Side-chain replacements in a minibinder against a MAGE domain-containing protein

The target is a MAGE domain-containing protein from the TACK group.

Target sequence: MDYDEEIRVKMRKALQLLLLPKARAPGVKGWELKRTLGKDYKKVLDVLSSELEKIGLTVKVVNESGDITSSVQESDFDDARYYVIFKEPPSLRDATTSGMSVDDMAALTIALSYLASKHGKAPIKEIEKLLKEKLPNWKVEWNIRRFVRKGYLNRDGEMLSIGWRSLVEVDLKTLLTLLLSAPTKES

Starting binder sequence: DDDDDDEEELIEMLEMLQERAMFVFDAYRNGRITPEQAEVYGEHYFIQFIVVVVLMEIEREANAAQ

Here is the predicted structure of the unmutated complex.
């Protein structure tokens, strides 16, 4: 009897639902998790959260009204949304820079996603133009310099590329093993 | 575009993440979500971005070996 194997397969399915962006809505509804994982999906999520915490991640539950600070009652689990986040704040908010606004993280994600869609490298002017639609010029220039200084972006002349520090915030090898491994056949 | 359907799907995911990060940014600046909500959503999308980029790199390495 392979109950541990069944839970590992369900963890992999849950991780795929949470981490592969397939729907426009943020997070994953408990109903979606229940449909895929069964009635005991909360047990699967508890095990998954324990595994993610070993690599600095965790599963966050947000109730239907969007209130993060309250515990979710058991009767409301199906209506809640589930997210994977950092267990501790990322190093982008480290002690060398007092206070990083929430929109600085969004700006970094916008820049990184654009660079990735251009095969990892693009002219700095294209990144600036994209961000200046939503931010004042001084803040765009300040953020780009900061992201380069901290290693989240690389600058080579007029080109920006993805800095590898953006990828070391997560233990990617362990995460991909959980996400992509076959349960029994692959050596 | 008929040859690399898997990479094209990953590029679509990156475009979705760019749009989602922009929605979080606009919602936060317009006061529609709290700072705590914006942190949760922003971190989630950043982690999804990391996963997609690594999957793209694996796909590129597989294609280059052919």
């Amino acid at each position: 009897m392979d109950y541990d194997e069944e839970i590992r397969v369900k963890m992999r399915k849950a991780l795929q639902l949470l981490l592969l962006p397939k729907a426009r809505a943020p997070g994953v509804k408990g109903w979606e998790l229940k449909r895929t994982l069964g009635k005991d999906y909360k047990k699967v999520l508890d095990v998954l959260s324990s595994e993610l915490e070993k690599i600095g991640l965790t599963v966050k539950v947000v109730n239907e009204s969007g209130d993060i600070t309250s515990s979710v009652q058991e009767s409301d689990f199906d209506d809640a949304r589930y997210y994977v986040i950092f267990k501790e704040p990322p190093s982008l908010r480290d002690a060398t820079t007092s206070g990083m606004s929430v929109d600085d993280m969004a700006a970094l994600t916008i820049a990184l996603s654009y660079l990735a869609s251009k095969h990892g490298k693009a002219p700095i002017k294209e990144i600036e133009k994209l961000l200046k639609e939503k931010l004042p010029n001084w803040k765009v220039e300040w953020n780009i310099r900061r992201f380069v200084r901290k290693g989240y972006l690389n600058r080579d002349g007029e080109m920006l590329s993805i800095g590898w520090r953006s990828l070391v915030e997560v233990d990617l090898k362990t995460l991909l093993t959980l996400l992509l491994s076959a349960p029994t056949k692959e050596s | 575009d008929d040859d690399d359907d898997d990479e094209e799907e990953l590029i679509e995911m990156l475009e979705m993440l760019q749009e989602r990060a922009m929605f979080v940014f606009d919602a936060y600046r317009n006061g529609r979500i709290t700072p705590e909500q914006a942190e949760v959503y922003g971190e989630h999308y950043f982690i999804q971005f990391i996963v997609v980029v690594v999957l793209m790199e694996i796909e590129r390495e597989a294609n280059a070996a052919q």

All structures and effects described here are model predictions, and none has been tested by experiment.

As for Ala21→Arg, the binder is predicted to end up binding worse. Ala21, in the binder's first helix, rests against the target's Thr109 and Ile110. Arginine only grazes Thr109, and although a few contacts form elsewhere, the binder's nearby Met22 also loses Ile110. A long, charged side chain probably cannot fit where a methyl group sits snugly. The starting design remains the current lead.

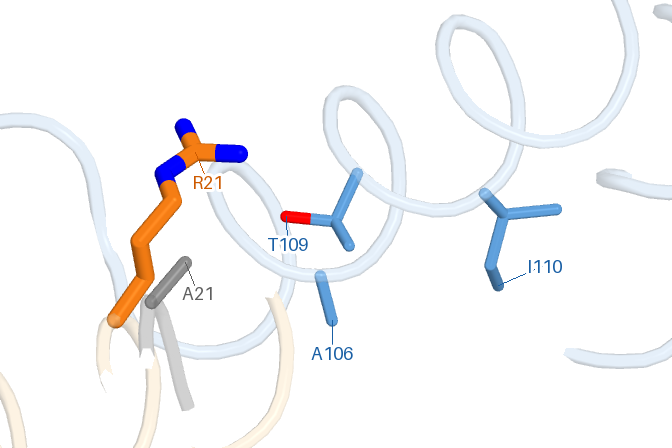
Ala21→Arg beside the target's Ala106, Thr109 and Ile110, with the old side chain in gray, the new one in orange and target residues in blue. Only one of the repeated predictions is pictured each time, with dashes for its possible hydrogen bonds; the text counts only contacts that most of the models share.

The Glu39→Thr form of the binder is expected to grip the target more tightly. Glu39, in the second helix, lies against the target's Val102, whereas threonine just brushes Val102 and Ser91. Elsewhere, the binder's Phe25 reaches the target's Ile110 and its Asp26 settles against Lys134. The benefit may come from removing a charge next to a nonpolar side chain, since threonine itself contributes little contact. This variant becomes the current lead.

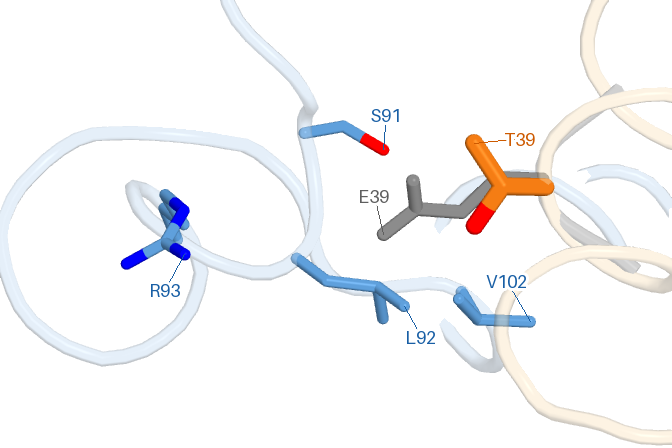
Glu39→Thr with the target's Ser91, Leu92, Arg93 and Val102.

The predicted verdict on Leu14→Phe is essentially unchanged binding. At this first-helix position, both side chains lie against the target's Ala116 and Ser117. The surface seems to accept either hydrophobic shape, but the larger ring finds no new partner. The current lead keeps leucine.

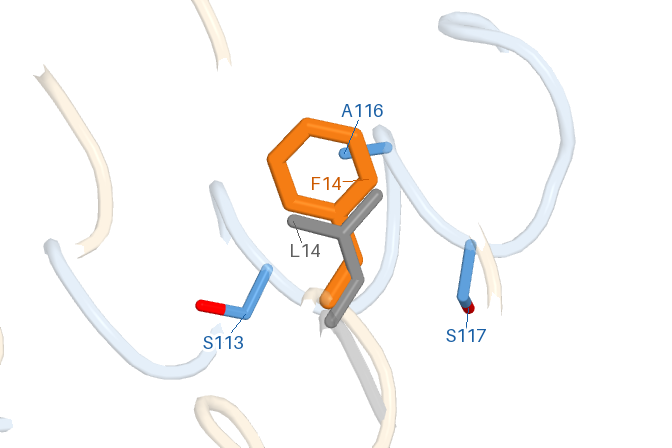
Leu14→Phe with the target's Ser113, Ala116 and Ser117.

Carrying Val51→Ile, the binder is expected to attach less firmly. Val51, in the second helix, touches the target's Leu19, and isoleucine extends to Leu175 and Leu176 as well. That looks like a good hydrophobic match, yet the binder's Leu14, Phe25 and Phe46 lose touch with the target's Ser117, Ile110 and Met105, respectively. The extra methyl group may nudge the whole binder out of place, so valine stays.

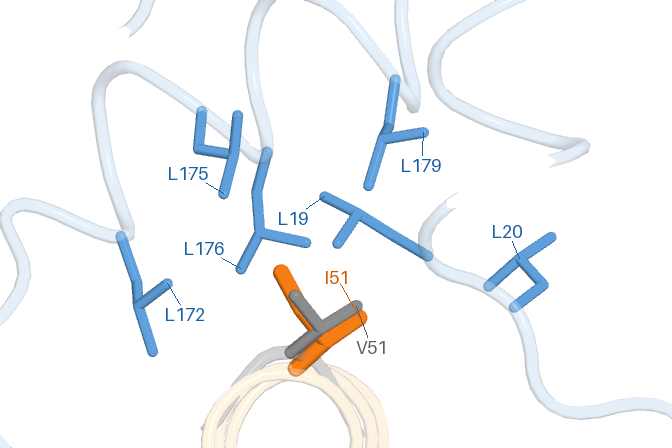
Val51→Ile among the target's Leu19, Leu20, Leu172, Leu175, Leu176 and Leu179.

Consider Gln37→Ile, which tends to worsen modelled binding. Early in the second helix, Gln37 forms a hydrogen bond to the backbone of the target's Gly66 and leans on Ile68. Isoleucine touches both, along with Val62, but its side chain cannot form hydrogen bonds. The binder's His44 also loses its bond to the backbone of the target's Leu18. Added nonpolar contact apparently fails to make up for these polar links, and glutamine is retained.

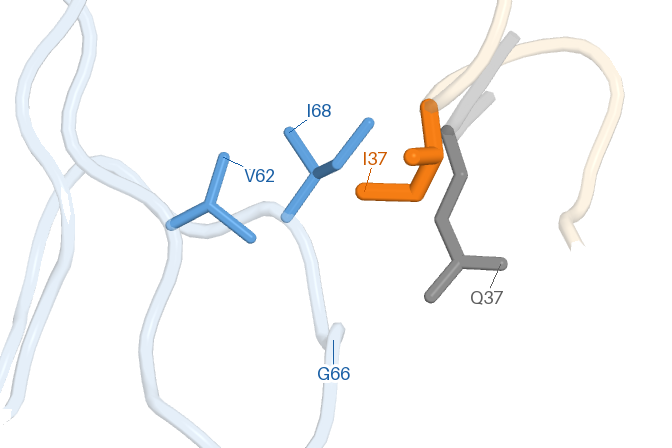
Gln37→Ile with the target's Val62, Gly66 and Ile68.

As for Arg29→Gln, the binder ends up with about the same predicted affinity. Arg29, in the first helix, forms a salt bridge with the target's Asp103 and touches Leu135, but also sits near the positive Lys139. Glutamine keeps the Leu135 contact and hydrogen-bonds to Asp103. Giving up an attraction and a repulsion together may leave the balance even. The current lead is unchanged.

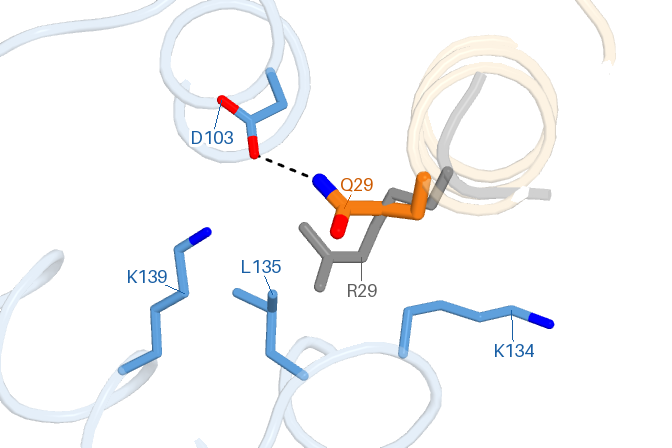
Arg29→Gln with the target's Asp103, Lys134, Leu135 and Lys139.

The Gln37→Pro form of the binder is predicted to grip the target far less tightly. The model cannot place it reliably, so its contacts are unknown. Like isoleucine, proline cannot supply glutamine's hydrogen bond to the target's Gly66. It also lacks a backbone amide hydrogen and can distort a helix, which could explain the heavier penalty. Gln37 stays.

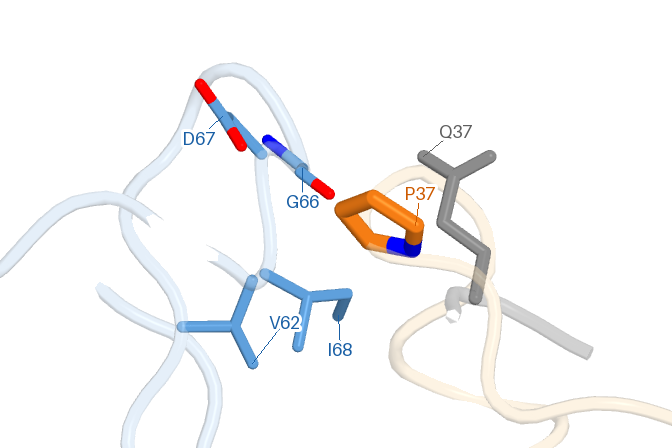
Gln37→Pro, laid onto the earlier design's pose, with the target's Val62, Gly66, Asp67 and Ile68.

The computed verdict on Val40→Tyr is reduced binding. Val40, in the second helix, sits against the target's Ile68 and Tyr83, and tyrosine adds Lys60 and Val62. On the first helix, however, Leu14 pulls away from the target's Ala116 and Ser117, and Gln18 from Tyr114. The bulky ring may tilt the binder, buying local contact at the expense of a distant patch. The replacement is dropped.

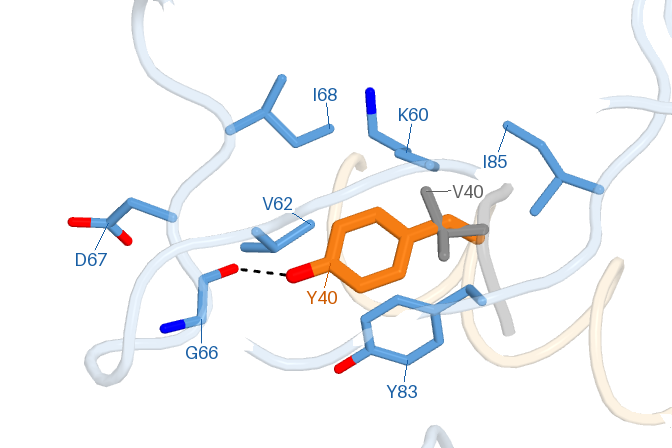
Val40→Tyr with the target's Lys60, Val62, Gly66, Asp67, Ile68, Tyr83 and Ile85.

Carrying Tyr41→Met, the binder is expected to attach with roughly equal firmness. Tyr41, in the second helix, rests on the target's Tyr83, which methionine hardly reaches. The aromatic pairing thus seems dispensable, though a new salt bridge between the binder's Glu43 and the target's Arg93 could mask a small loss. The current lead keeps tyrosine.

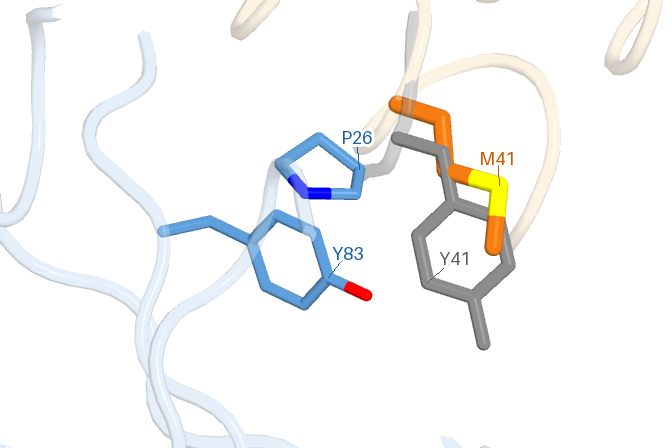
Tyr41→Met with the target's Pro26 and Tyr83.

Consider Leu17→Lys, which sharply worsens predicted binding. Leu17, in the first helix, lies against Pro21 in a target loop, a residue also flanked by the binder's Met13, Met16 and Val52. No trustworthy arrangement of the complex emerges with lysine. A plausible reason is the cost of drawing a charged group out of water into this nonpolar cluster. Leucine remains.

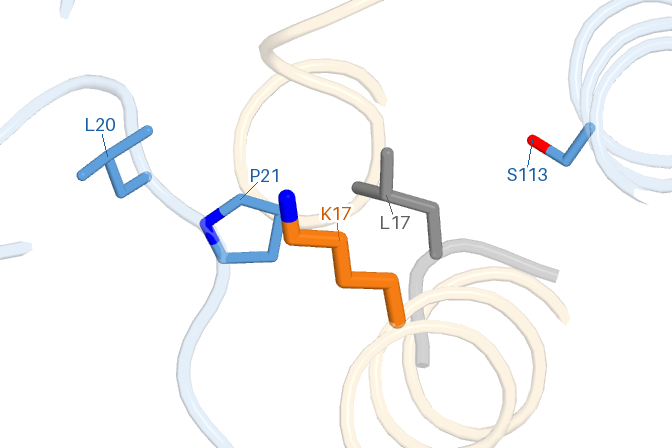
Leu17→Lys, laid onto the earlier design's pose, with the target's Leu20, Pro21 and Ser113.

As for Phe46→Gln, the binder ends up binding worse in the model. From the middle of the second helix, Phe46 reaches into a hydrophobic pocket formed by the target's Phe86, Met105, Leu108 and Leu112. Glutamine holds on to Phe86 alone. Smaller and polar, it probably leaves the pocket underfilled, so phenylalanine is kept.

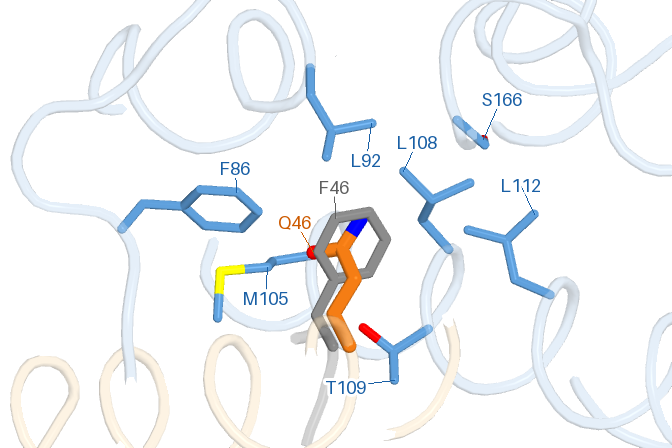
Phe46→Gln with the target's Phe86, Leu92, Met105, Leu108, Thr109, Leu112 and Ser166.

The Phe25→Leu form of the binder is expected to grip the target more tightly. Phe25, in the first helix, meets the target's Asp103, Ala106, Ile110, Lys134 and Leu135. Leucine keeps all of these and adds Ala107, while the binder's Ala21 and Val24 come to rest on Ala106. The smaller hydrophobic side chain seems to let the helix seat more closely. The salt bridge from the binder's Glu43 to Arg93 also appears, but it has accompanied variants that brought no gain. This variant, which also carries Thr39, becomes the current lead.

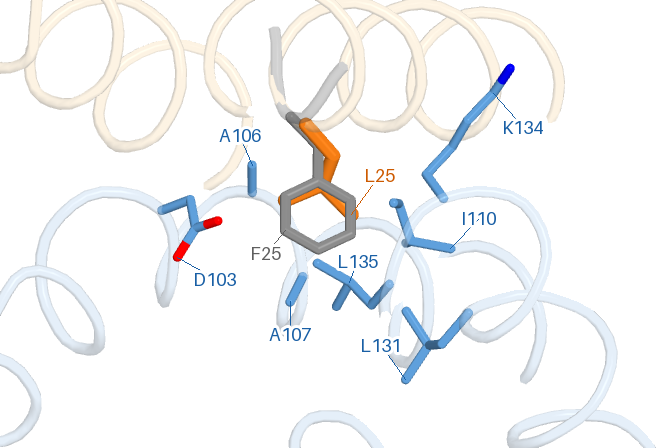
Phe25→Leu with the target's Asp103, Ala106, Ala107, Ile110, Leu131, Lys134 and Leu135.

The predicted verdict on Glu43→Ala is reduced binding. In the second helix of the current lead, Glu43 lies along the target's Ile85 and Phe86, hydrogen-bonds to the Phe86 backbone and pairs with Arg93. Alanine retains only the Ile85 contact. Both the reach and the carboxylate of glutamate probably help, though this variant cannot separate them. Glu43 stays.

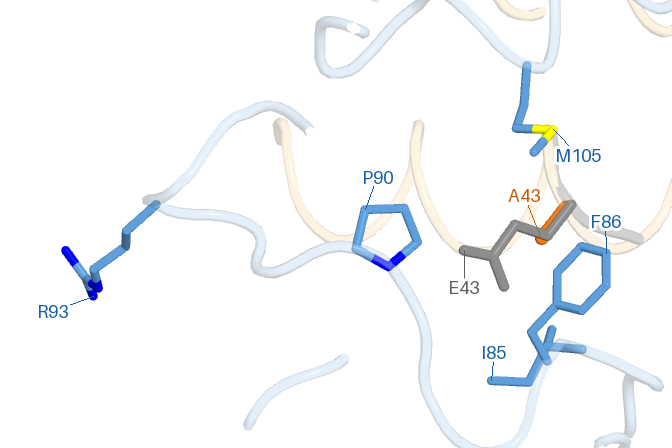
Glu43→Ala with the target's Ile85, Phe86, Pro90, Arg93 and Met105.

Carrying Leu17→Glu, the binder is expected to attach far less firmly. Glutamate still touches the target's Pro21 and little changes elsewhere, so the contacts alone do not explain the drop. Since lysine also fares badly here, the likely problem is burying a charge of either sign. The current lead keeps leucine.

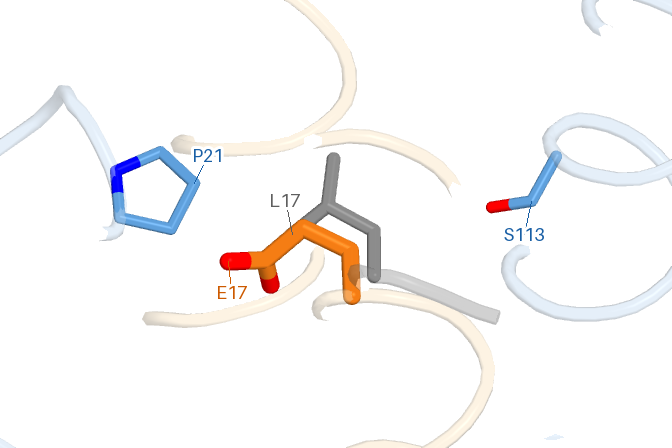
Leu17→Glu with the target's Pro21 and Ser113.

Consider Leu14→Lys, which greatly weakens computed binding. In the current lead, Leu14 covers the target's Ser113, Ala116 and Ser117, but lysine makes no lasting contact. Along the same helix, the binder's Gln18 loses the target's Tyr114 and Leu130, and its Ala21 loses Ala106. Given that phenylalanine is tolerated, a hydrophobic side chain here appears to hold this stretch against the target. The replacement is not kept.

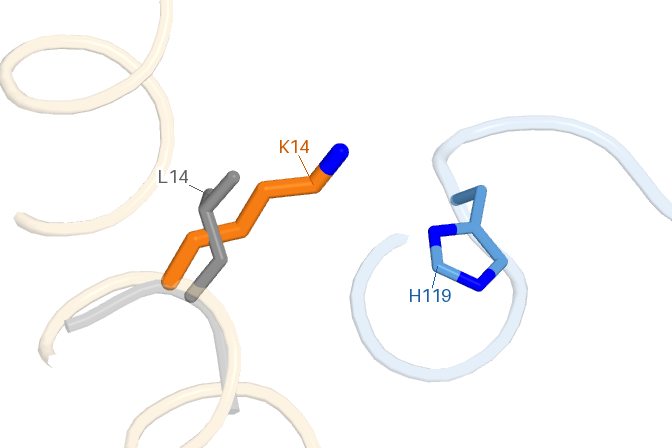
Leu14→Lys, with the old binder laid onto the new pose, shown with the target's His119.

As for Val51→Ala, the binder is predicted to bind about as well as before. Val51 now touches the target's Leu19 and Leu179. Alanine keeps only Leu19, while the binder's Ile58 picks up Leu180. Together with the isoleucine result, this suggests a site that forgives a smaller side chain more readily than a larger one. With no clear gain, valine stays.

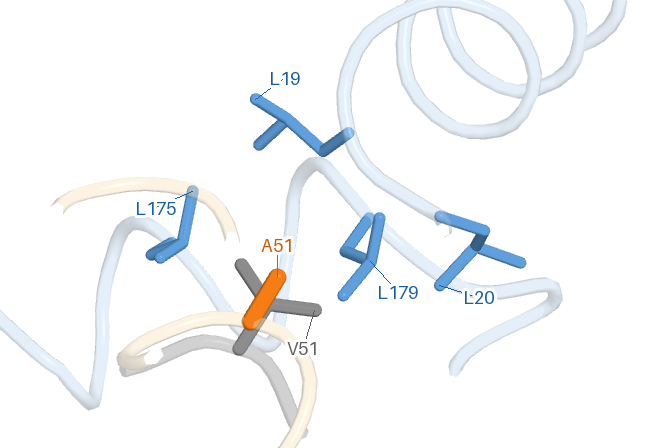
Val51→Ala with the target's Leu19, Leu20, Leu175 and Leu179.

The Val24→Phe form of the binder is expected to grip the target much less tightly. Val24, in the first helix, touches the target's Ala106, and phenylalanine reaches Val102 too. Some contacts form elsewhere, but the binder's Ala21 loses Ala106 and its Pro35 loses Val102. The ring may act as a wedge where the helix approaches closely, although these modest shifts do not fully explain so large a loss. Valine is retained.

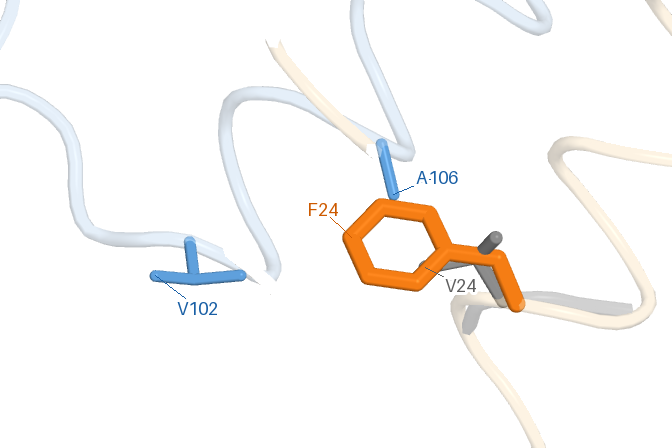
Val24→Phe with the target's Val102 and Ala106.

The best design overall is Phe25→Leu/Glu39→Thr. It is predicted to bind far better than the starting design, and its interface is modelled with confidence.

Final binder sequence: DDDDDDEEELIEMLEMLQERAMFVLDAYRNGRITPEQATVYGEHYFIQFIVVVVLMEIEREANAAQ

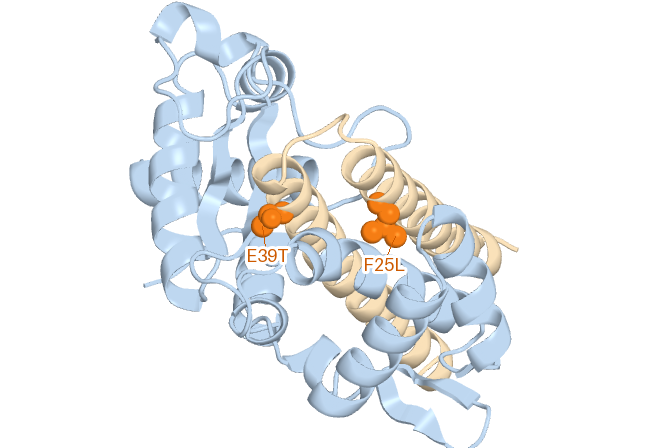
The final complex, with the target in pale blue, the binder in pale orange and the side chains changed by Phe25→Leu/Glu39→Thr as orange spheres.

Against this target, the predictions favor well-fitted hydrophobic side chains on both binder helices. In the first, they favor leucine or phenylalanine at position 14 by the target's Ala116 and Ser117, and leucine at 17 on Pro21. Facing the target's Ala106 and Ile110, compact residues do best: Ala21, Val24 and leucine rather than phenylalanine at 25. In the second helix, the binder's Phe46 fills the pocket between the target's Phe86 and Leu112, with valine preferred at 40 and valine or alanine at 51.

Polar side chains are favored where they have a definite partner, as the binder's Gln37 has in the target's Gly66 backbone and its Glu43 has in Phe86 and Arg93. Near the target's Val102, neutral threonine is preferred to glutamate at position 39, while positions 29 and 41 show some latitude. The predictions argue against charges at binder positions 14, 17 and 21, proline or isoleucine at 37, smaller substitutes at 43 and 46, and extra bulk at 24, 40 and 51, where new local contacts come with losses elsewhere in the interface.